# Stepwise mutation of a nanobody against a Spirulina subsalsa HTH domain-containing protein

The target was an HTH domain-containing protein from Spirulina subsalsa.

Target sequence: MNKKTRKTLVDITPRLMEFRSLPQKTQEELFPLLGAVAQSALQLIDLLESMGETTYEELAAQLGQNPQTISQKLHALIEGGYPIQLDERTAIAKTGRLRRTAKLL

Starting nanobody (numbered sequentially, not by an antibody scheme): QVQLVESGGGSVQAGGSLRLSCVASGDTDSIKTMGWFRQAPGKEREGVAALTKRTRAAYYADSVKGRFTVSLDNAKNTVYLQMNSLKPEDTALYYCAAVDGKVRKPLKAEDYGYWGQGTQVTVSA

Predicted structure:
């Protein structure tokens, strides 16, 4: 994710929070009219809401992105004020690797 | 109060494509997630693809990623499954499903309360 896109995401995050407070049918109807940065962020937030606490790798797989891009988006959303909890110290998947996770608060 | 009707199944040779449709009717404004499931003879029903109506966020089983695409025409209350590069192992009865609440695991059937009758997909070698 380039620096310009990251800054845009930080800047629009309060508007994303307002958007998600709208009735669901309104969100469904307005979503196609939003810009690409907003749409991508709302899809990530939707995945977090439906999946609960999950790994960056799983989020990346579902969005067709790499885990580093997911990390950048999550940090931008947090910087912009979105209530997300990260656990970047998560140890030990079955493979013994440290797995970073995220969840909505 | 929600009825789901699938269509678009059929027979195709390996490598071919099919597009399934699922039309929802009734109290469709309450639906939050729609999904595609499949069941081959002697096997458990498995999730194939799912989509949230709010953001069109899509979920895919690993076995179909890159080959299948789920999409929504919200004005028609219709979800589609575009199936490309079909393989004999994709042969199954395909079901459309929907849920009016939150779904923690979109590819797991236990959260889905509305089901269609299914449409057969047969892929010959």
């Amino acid at each position: 994710m380039n620096k310009k896109t990251r800054k845009t995401l930080v800047d629009i995050t309060p508007r994303l929070m307002e958007f998600r407070s709208l009735p669901q049918k309104t969100q469904e109807e307005l979503f196609p009219l939003l810009g690409a940065v907003a749409q991508s962020a709302l899809q990530l937030i939707d995945l977090l809401e439906s999946m609960g606490e999950t790994t960056y790798e799983e989020l990346a797989a579902q969005l067709g992105q790499n885990p580093q891009t997911i990390s950048q988006k999550l940090h931008a959303l947090i910087e912009g004020g979105y209530p997300i909890q990260l656990d970047e110290r998560t140890a030990i998947a079955k493979t013994g690797r440290l797995r970073r996770t995220a969840k909505l608060l | 109060q929600v009825q789901l009707v699938e269509s678009g199944g059929g027979s195709v040779q390996a490598g071919g494509s099919l597009r399934l449709s699922c039309v929802a009717s009734g109290d469709t404004d309450s639906i939050k997630t729609m999904g595609w499931f499949r069941q081959a003879p002697g096997k458990e029903r498995e999730g194939v693809a799912a989509l949230t109506k709010r953001t069109r966020a899509a979920y895919y089983a690993d076995s179909v990623k890159g080959r299948f695409t789920v999409s929504l025409d919200n004005a028609k209350n219709t979800v589609y499954l575009q199936m490309n590069s079909l393989k004999p192992e994709d042969t199954a009865l395909y079901y459309c499903a929907a849920v009016d609440g939150k779904v923690r695991k979109p590819l797991k059937a236990e959260d889905y309360g509305y089901w269609g009758q299914g449409t057969q997909v047969t892929v010959s070698a």

All structures and binding effects described here were computed, not measured.

## Step 1. K105G

Binder Lys105, in CDR3, had no stable contact with the target. The prediction was that, should K105G be adopted, the target would be held more tightly, and the variant replaced the starting design as the reference. Gly105 only grazed target Ser50, but binder Pro106 now packed against target Met51, and binder Arg54 against target Gln24. Glycine may have helped indirectly by letting the loop settle.

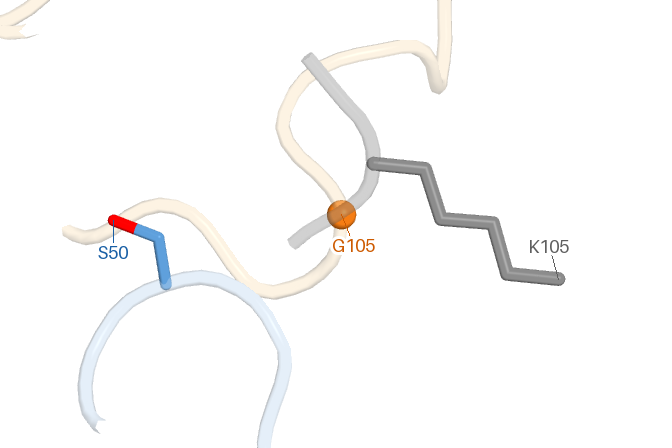
K105G beside target Ser50, with the old side chain in gray, the new residue in orange and the target in blue. Here and below, any dashes link polar atoms that lie close in one sampled model; the text counts only contacts that most of the models share.

## Step 2. A58H

Binder Ala58, in CDR2, lightly touched target Leu47 and Gln62. Applied to the reference, A58H was predicted to disfavor binding, and it was dropped. His58 kept only a marginal contact with Gln62. The ring may have been hard to accommodate, although the contacts gave no clear explanation.

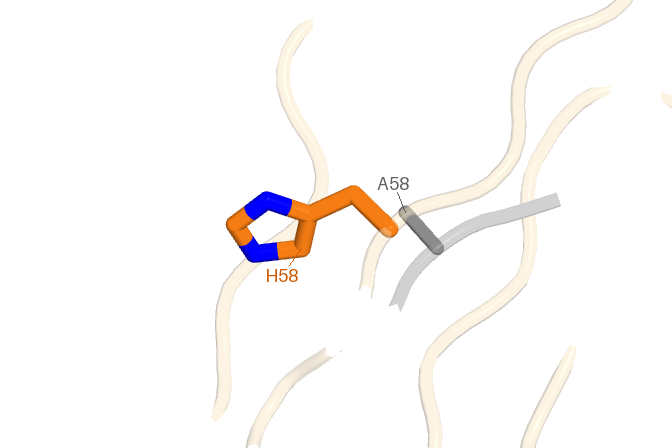
The site of A58H, with no target residue near enough to be drawn.

## Step 3. A57L

Binder Ala57, in CDR2, rested against target Gln43 and Leu47. Modeling suggested that, upon A57L, the binder gained affinity for the target, and the mutation was carried forward. Leu57 kept those contacts and also reached target Asp46, probably covering this helix more fully than a methyl group could. Binder Arg56 gained packing with target Phe31, while binder Thr52, Arg54 and Tyr59 lost packing with target Asp46, Gln24 and Met51, respectively.

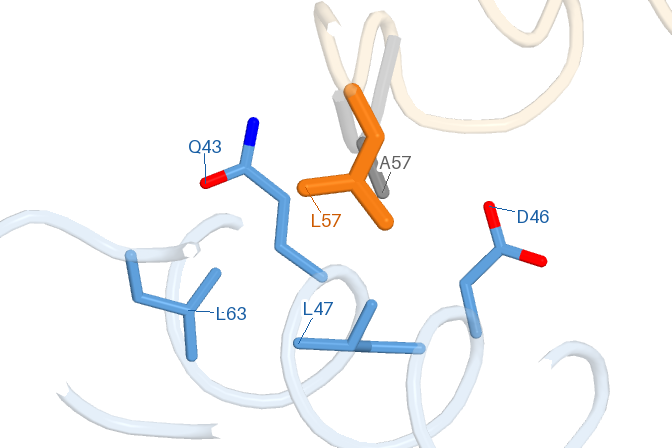
A57L with target Gln43, Asp46, Leu47 and Leu63.

## Step 4. T55S

Binder Thr55, in CDR2, sat among target Phe31, Leu42, Gln43 and Asp46, hydrogen-bonding to Asp46 and, through its backbone, to Gln43. The T55S variant was predicted to engage the target about as strongly as the reference did, and Thr55 was kept. Ser55 preserved the hydrogen bonds but no longer reached Leu42, and binder Leu57 lost its packing with Gln43. The threonine methyl group apparently contributed little.

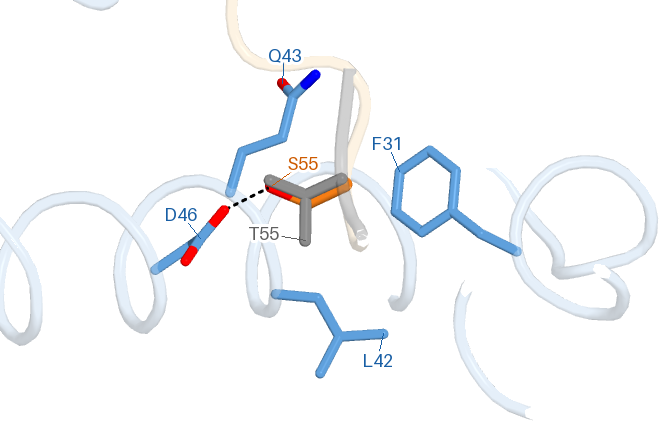
T55S with target Phe31, Leu42, Gln43 and Asp46.

## Step 5. A58T

In the current reference, the backbone of binder Ala58 hydrogen-bonded to target Gln62. Were A58T adopted, the target was expected to be held about equally tightly, so the reference was unchanged. Thr58 merely brushed Gln62. Elsewhere, binder Arg54 regained packing with target Gln24, and binder Arg104 packed against target Met51 and hydrogen-bonded to its backbone. These gains may have offset the lost bond.

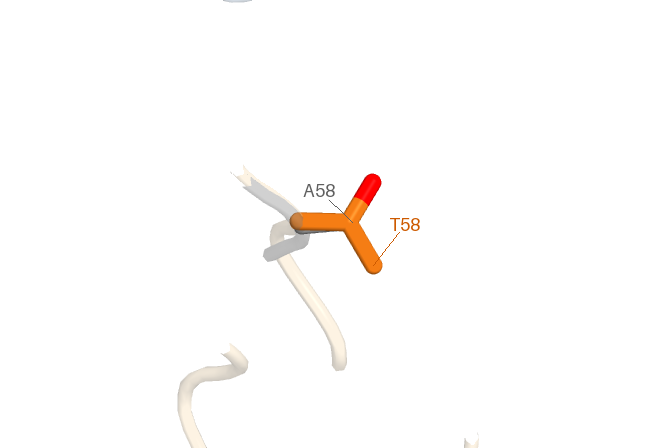
The site of A58T, with no target residue within drawing distance.

## Step 6. P106L

Binder Pro106, in CDR3, no longer had a persistent target contact. Applied to the reference, P106L favored binding in the model, and it was retained. Leu106 packed against target Leu47 and Gln62 and formed a backbone hydrogen bond to Gln62. Leucine offers longer nonpolar reach and the backbone NH that proline lacks, either of which could have helped.

Binder Asp29 and Arg54 also gained contacts with target Gln24, as did binder Leu57 with target Leu63. Binder Thr52 lost its hydrogen bond to target Asp46, and binder Tyr59 its packing with target Leu47.

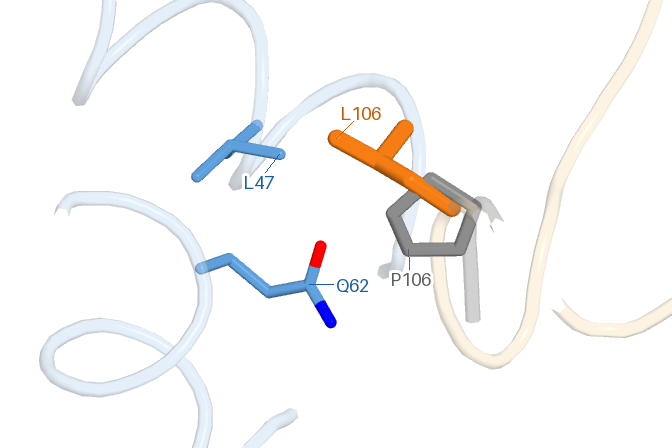
P106L with target Leu47 and Gln62, the earlier binder superposed on the new pose.

## Step 7. V103I

Binder Val103, in CDR3, lay against target Ser50, their backbones joined by a hydrogen bond. Modeling suggested that, upon V103I, the binder gained affinity, and this variant became the reference. Ile103 preserved those interactions and added packing with target Met51. The extra carbon probably extended the hydrophobic contact while keeping the β-branched shape.

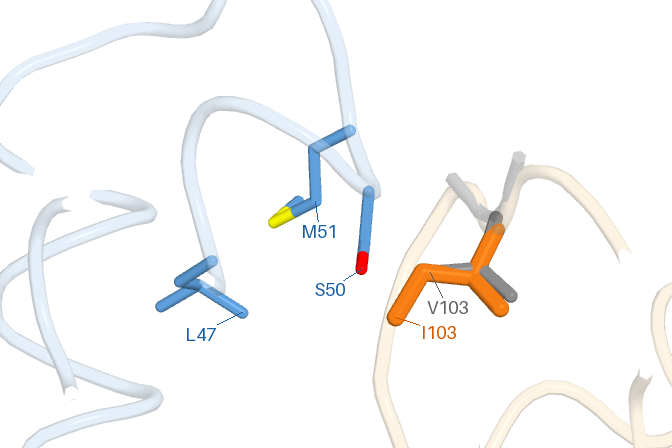
V103I with target Leu47, Ser50 and Met51.

## Step 8. L106A

Binder Leu106 packed against target Gln62 and made a backbone hydrogen bond to it. The L106A variant was computed to engage the target far less strongly than the reference did, and it was discarded. Ala106 made no lasting contact. Binder Lys102 lost its hydrogen bond to the backbone of target Glu49, and binder Ile103 its packing with target Met51, suggesting that leucine had braced CDR3 as a whole. In CDR2, Leu57 shifted from target Gln43 to Leu47, and Arg56 bonded to the backbone of target Glu28.

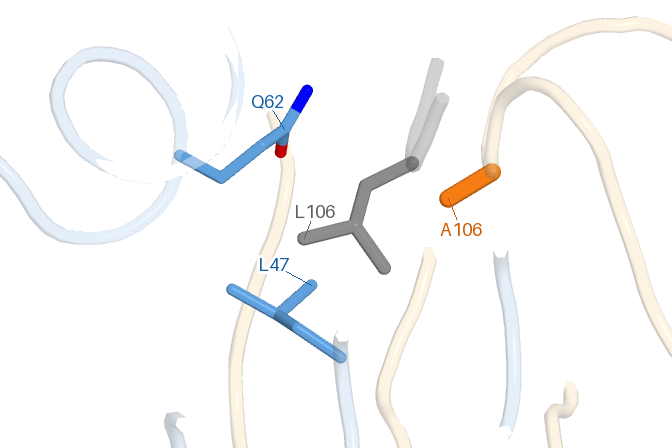
L106A with target Leu47 and Gln62.

## Step 9. T55V

Binder Thr55 contacted target Phe31, Leu42, Gln43 and Asp46, its hydroxyl bonded to Asp46. Should T55V be adopted, the model indicated, the target would be held about equally tightly, and threonine stayed. Val55, similar in shape, kept the packing and the backbone bond to Gln43 but could not hydrogen-bond to Asp46. Together with T55S, this suggested that a compact fit mattered more than either the hydroxyl or the methyl alone.

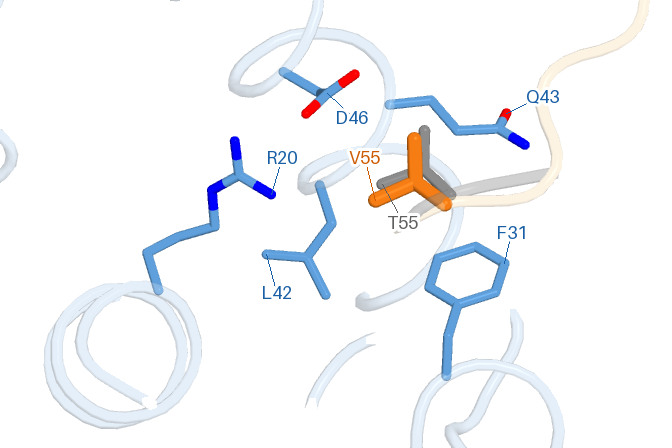
T55V with target Arg20, Phe31, Leu42, Gln43 and Asp46.

## Step 10. Y59G

Binder Tyr59, in CDR2, leaned on target Gln62. Applied to the reference, Y59G was predicted to disfavor binding and was not kept. Gly59 had no stable target contact. Binder Arg56 and Asn74 gained contacts with target Glu28, and binder Leu57 with target Leu47, but these apparently could not make up for the missing aromatic ring.

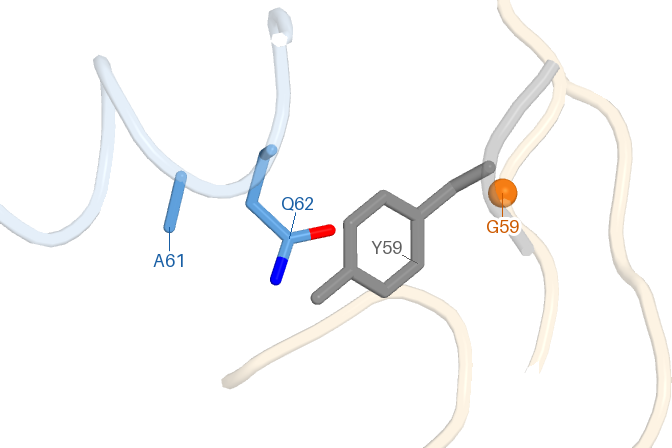
Y59G with target Ala61 and Gln62.

## Step 11. R56M

Binder Arg56, in CDR2, lay against target Phe31. Modeling suggested that, upon R56M, the binder roughly retained its affinity, and the reference stood. Met56 also packed against Phe31, implying that the aliphatic part of arginine mattered more here than its charge.

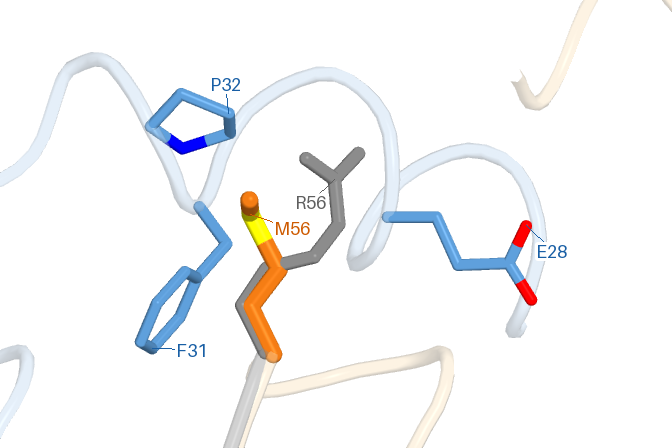
R56M with target Glu28, Phe31 and Pro32.

## Step 12. R54Q

Binder Arg54, in CDR2, formed salt bridges with target Asp46 and Glu49 and packed against target Gln24, Gln27 and Glu28, while lying near the like-charged target Arg20. The R54Q variant was predicted to engage the target less strongly than the reference did, and it was set aside. Gln54 hydrogen-bonded to Arg20 and still touched Gln24 and Glu28, but the salt bridges and the Gln27 contact were gone. Those losses probably outweighed both the relief of repulsion and new contacts from binder Lys32 and Leu57 to target Gln24 and Leu47, respectively.

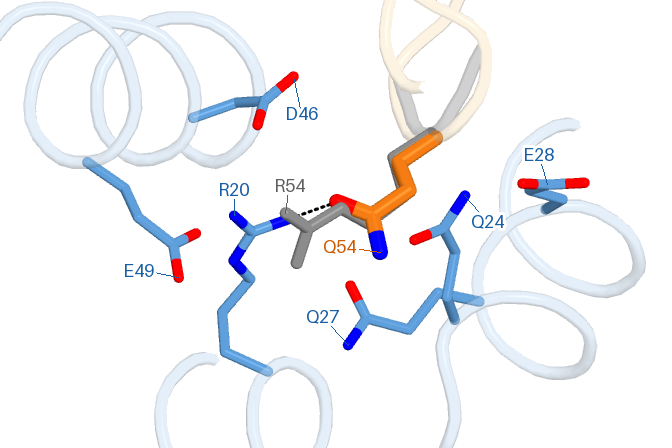
R54Q with target Arg20, Gln24, Gln27, Glu28, Asp46 and Glu49.

## Step 13. Y59E

Binder Tyr59 and Leu106 both packed against target Gln62. Were Y59E adopted, the target was expected to be held more weakly, so tyrosine remained. Glu59 hydrogen-bonded to Gln62, but Leu106 lost its packing and backbone bond there. Binder Arg56 and Leu57 gained contacts with target Glu28 and Leu47, respectively. A polar bond seemed a poor substitute for the packing around Gln62.

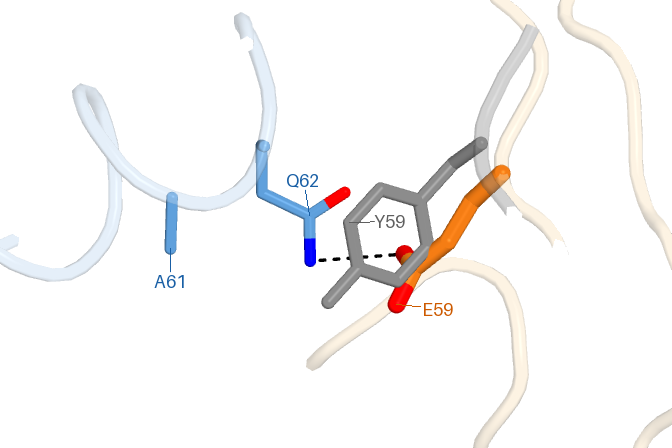
Y59E with target Ala61 and Gln62.

## Step 14. T52Y

Binder Thr52, in CDR2, made only glancing contact with target Asp46. Applied to the reference, T52Y strongly disfavored binding in the model, and it was rejected. Tyr52 packed against target Asp46, Leu47 and Ser50, and binder Leu57 also reached Leu47. However, binder Arg56, Lys102 and Ile103 lost contacts with target Phe31, Glu49 and Met51, respectively. The bulky ring may have acted as a wedge, making its own contacts at the expense of those around it.

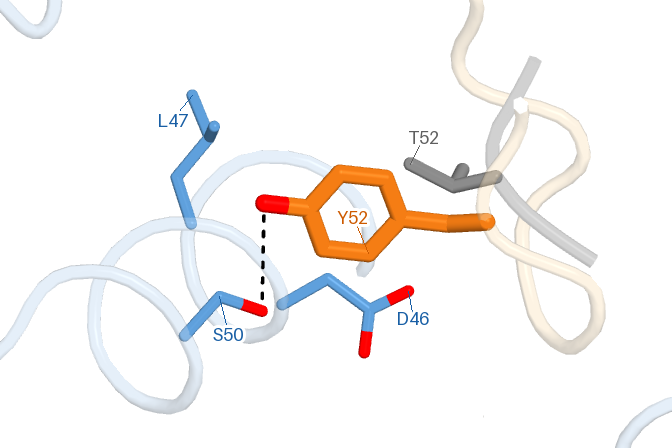
T52Y with target Asp46, Leu47 and Ser50.

## Step 15. R56L

The packing partner of binder Arg56 was still target Phe31. Modeling suggested that, upon R56L, the binder retained about the same affinity, and arginine was left in place. Leu56 maintained the Phe31 contact, as methionine had, supporting the inference that aliphatic surface was sufficient here.

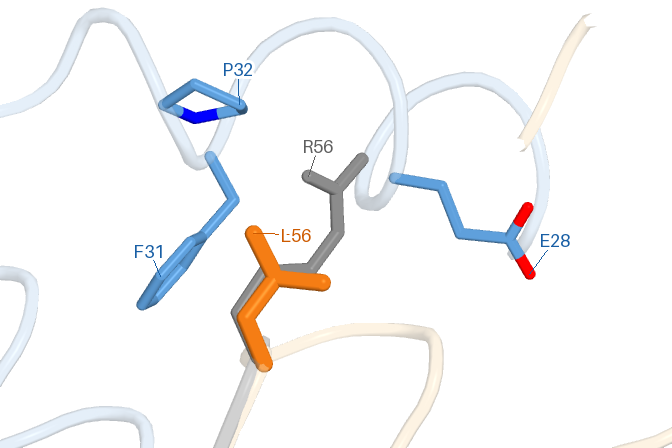
R56L with target Glu28, Phe31 and Pro32.

## Step 16. I31V

Binder Ile31, in CDR1, made a backbone hydrogen bond to target Gln24. The I31V variant was computed to engage the target about as strongly as the reference did, and it was not carried forward. Val31 kept the bond, as might be expected when a main-chain interaction is tested with a small side-chain change.

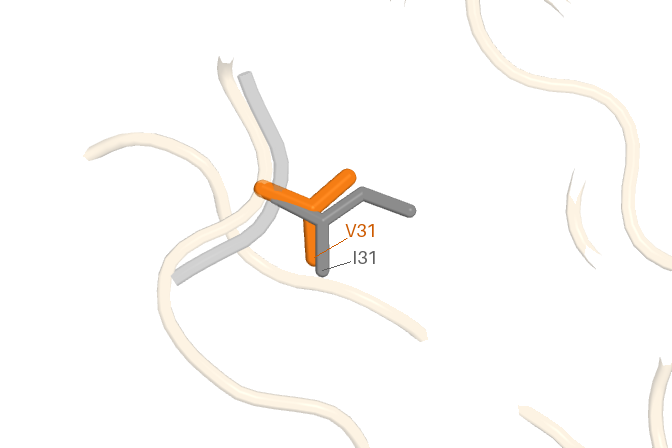
The site of I31V, with no target residue close enough to show.

## Step 17. L106N

Binder Leu106 held target Gln62 through packing and a backbone hydrogen bond. The prediction was that, should L106N be adopted, the target would be held far more weakly, and leucine was kept. Asn106 only skimmed Gln62. As with alanine, binder Lys102 and Ile103 lost their respective contacts with target Glu49 and Met51. Because asparagine approaches leucine in size, nonpolar character appeared to matter as well as bulk.

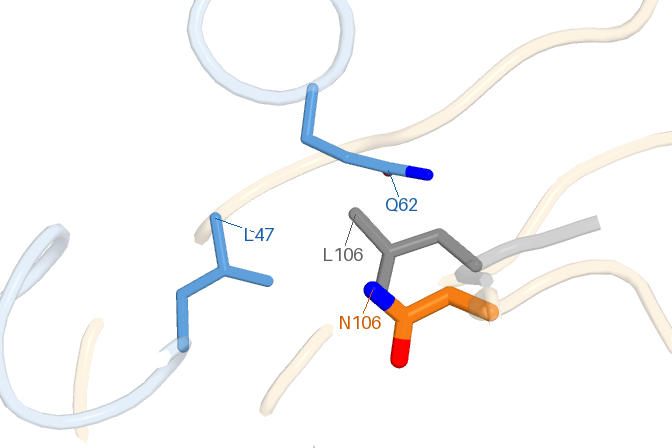
L106N with target Leu47 and Gln62.

## Step 18. Y59Q

Binder Tyr59 rested on target Gln62. Applied to the reference, Y59Q was predicted to disfavor binding, and it was not adopted. Gln59 hydrogen-bonded to the backbone of target Ala61 and Gln62, while binder Leu106 lost its packing with Gln62. The gains at target Glu28 and Leu47 seen with Y59G recurred. All the replacements at this position removed the aromatic ring, the likeliest shared cause of their weaker predicted binding.

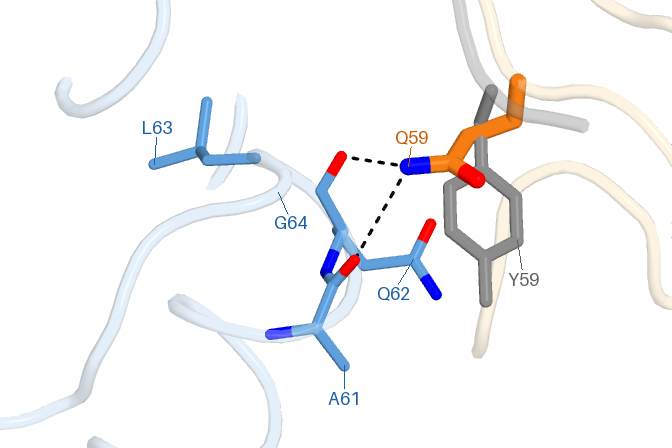
Y59Q with target Ala61, Gln62, Leu63 and Gly64.

## Final design and target preferences

The best design was the reference established in step 7, A57L+V103I+K105G+P106L. It was predicted to bind far better than the starting nanobody, and its interface was modeled with confidence.

Final sequence: QVQLVESGGGSVQAGGSLRLSCVASGDTDSIKTMGWFRQAPGKEREGVAALTKRTRLAYYADSVKGRFTVSLDNAKNTVYLQMNSLKPEDTALYYCAAVDGKIRGLLKAEDYGYWGQGTQVTVSA

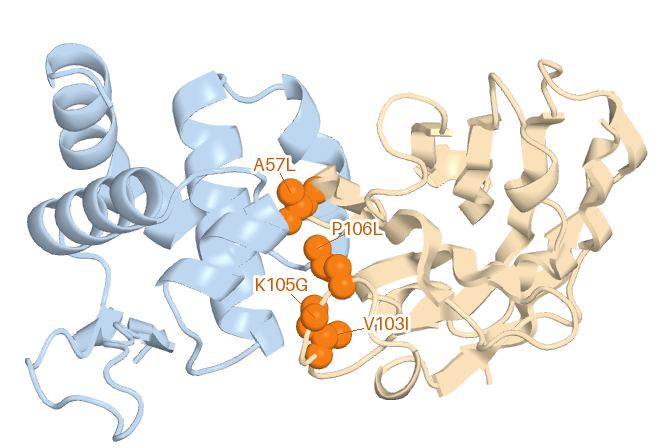
The final complex, with the target in pale blue, the binder in pale orange and the side chains that differ from the start as orange spheres.

The predictions favored an interface carried by CDR2 and CDR3, with hydrophobic side chains of moderate size against the target's helices: binder Leu57 at target Gln43 and Leu63, binder Ile103 at target Ser50 and Met51, and especially binder Leu106 at target Gln62. On the binder they also favored an aromatic Tyr59, glycine over lysine at 105, and a positively charged Arg54 paired with target Asp46 and Glu49. Other binder positions were more permissive, with 55 accepting small side chains, 56 accepting aliphatic ones able to reach target Phe31, and 31 accepting valine.

The computed outcomes argued against a small or polar residue at binder position 106, loss of the ring at 59, loss of the charge at 54, and bulky rings at 52 or 58. New hydrogen bonds or added packing did not improve predicted binding when they came at the cost of the salt bridges or the CDR3 contacts.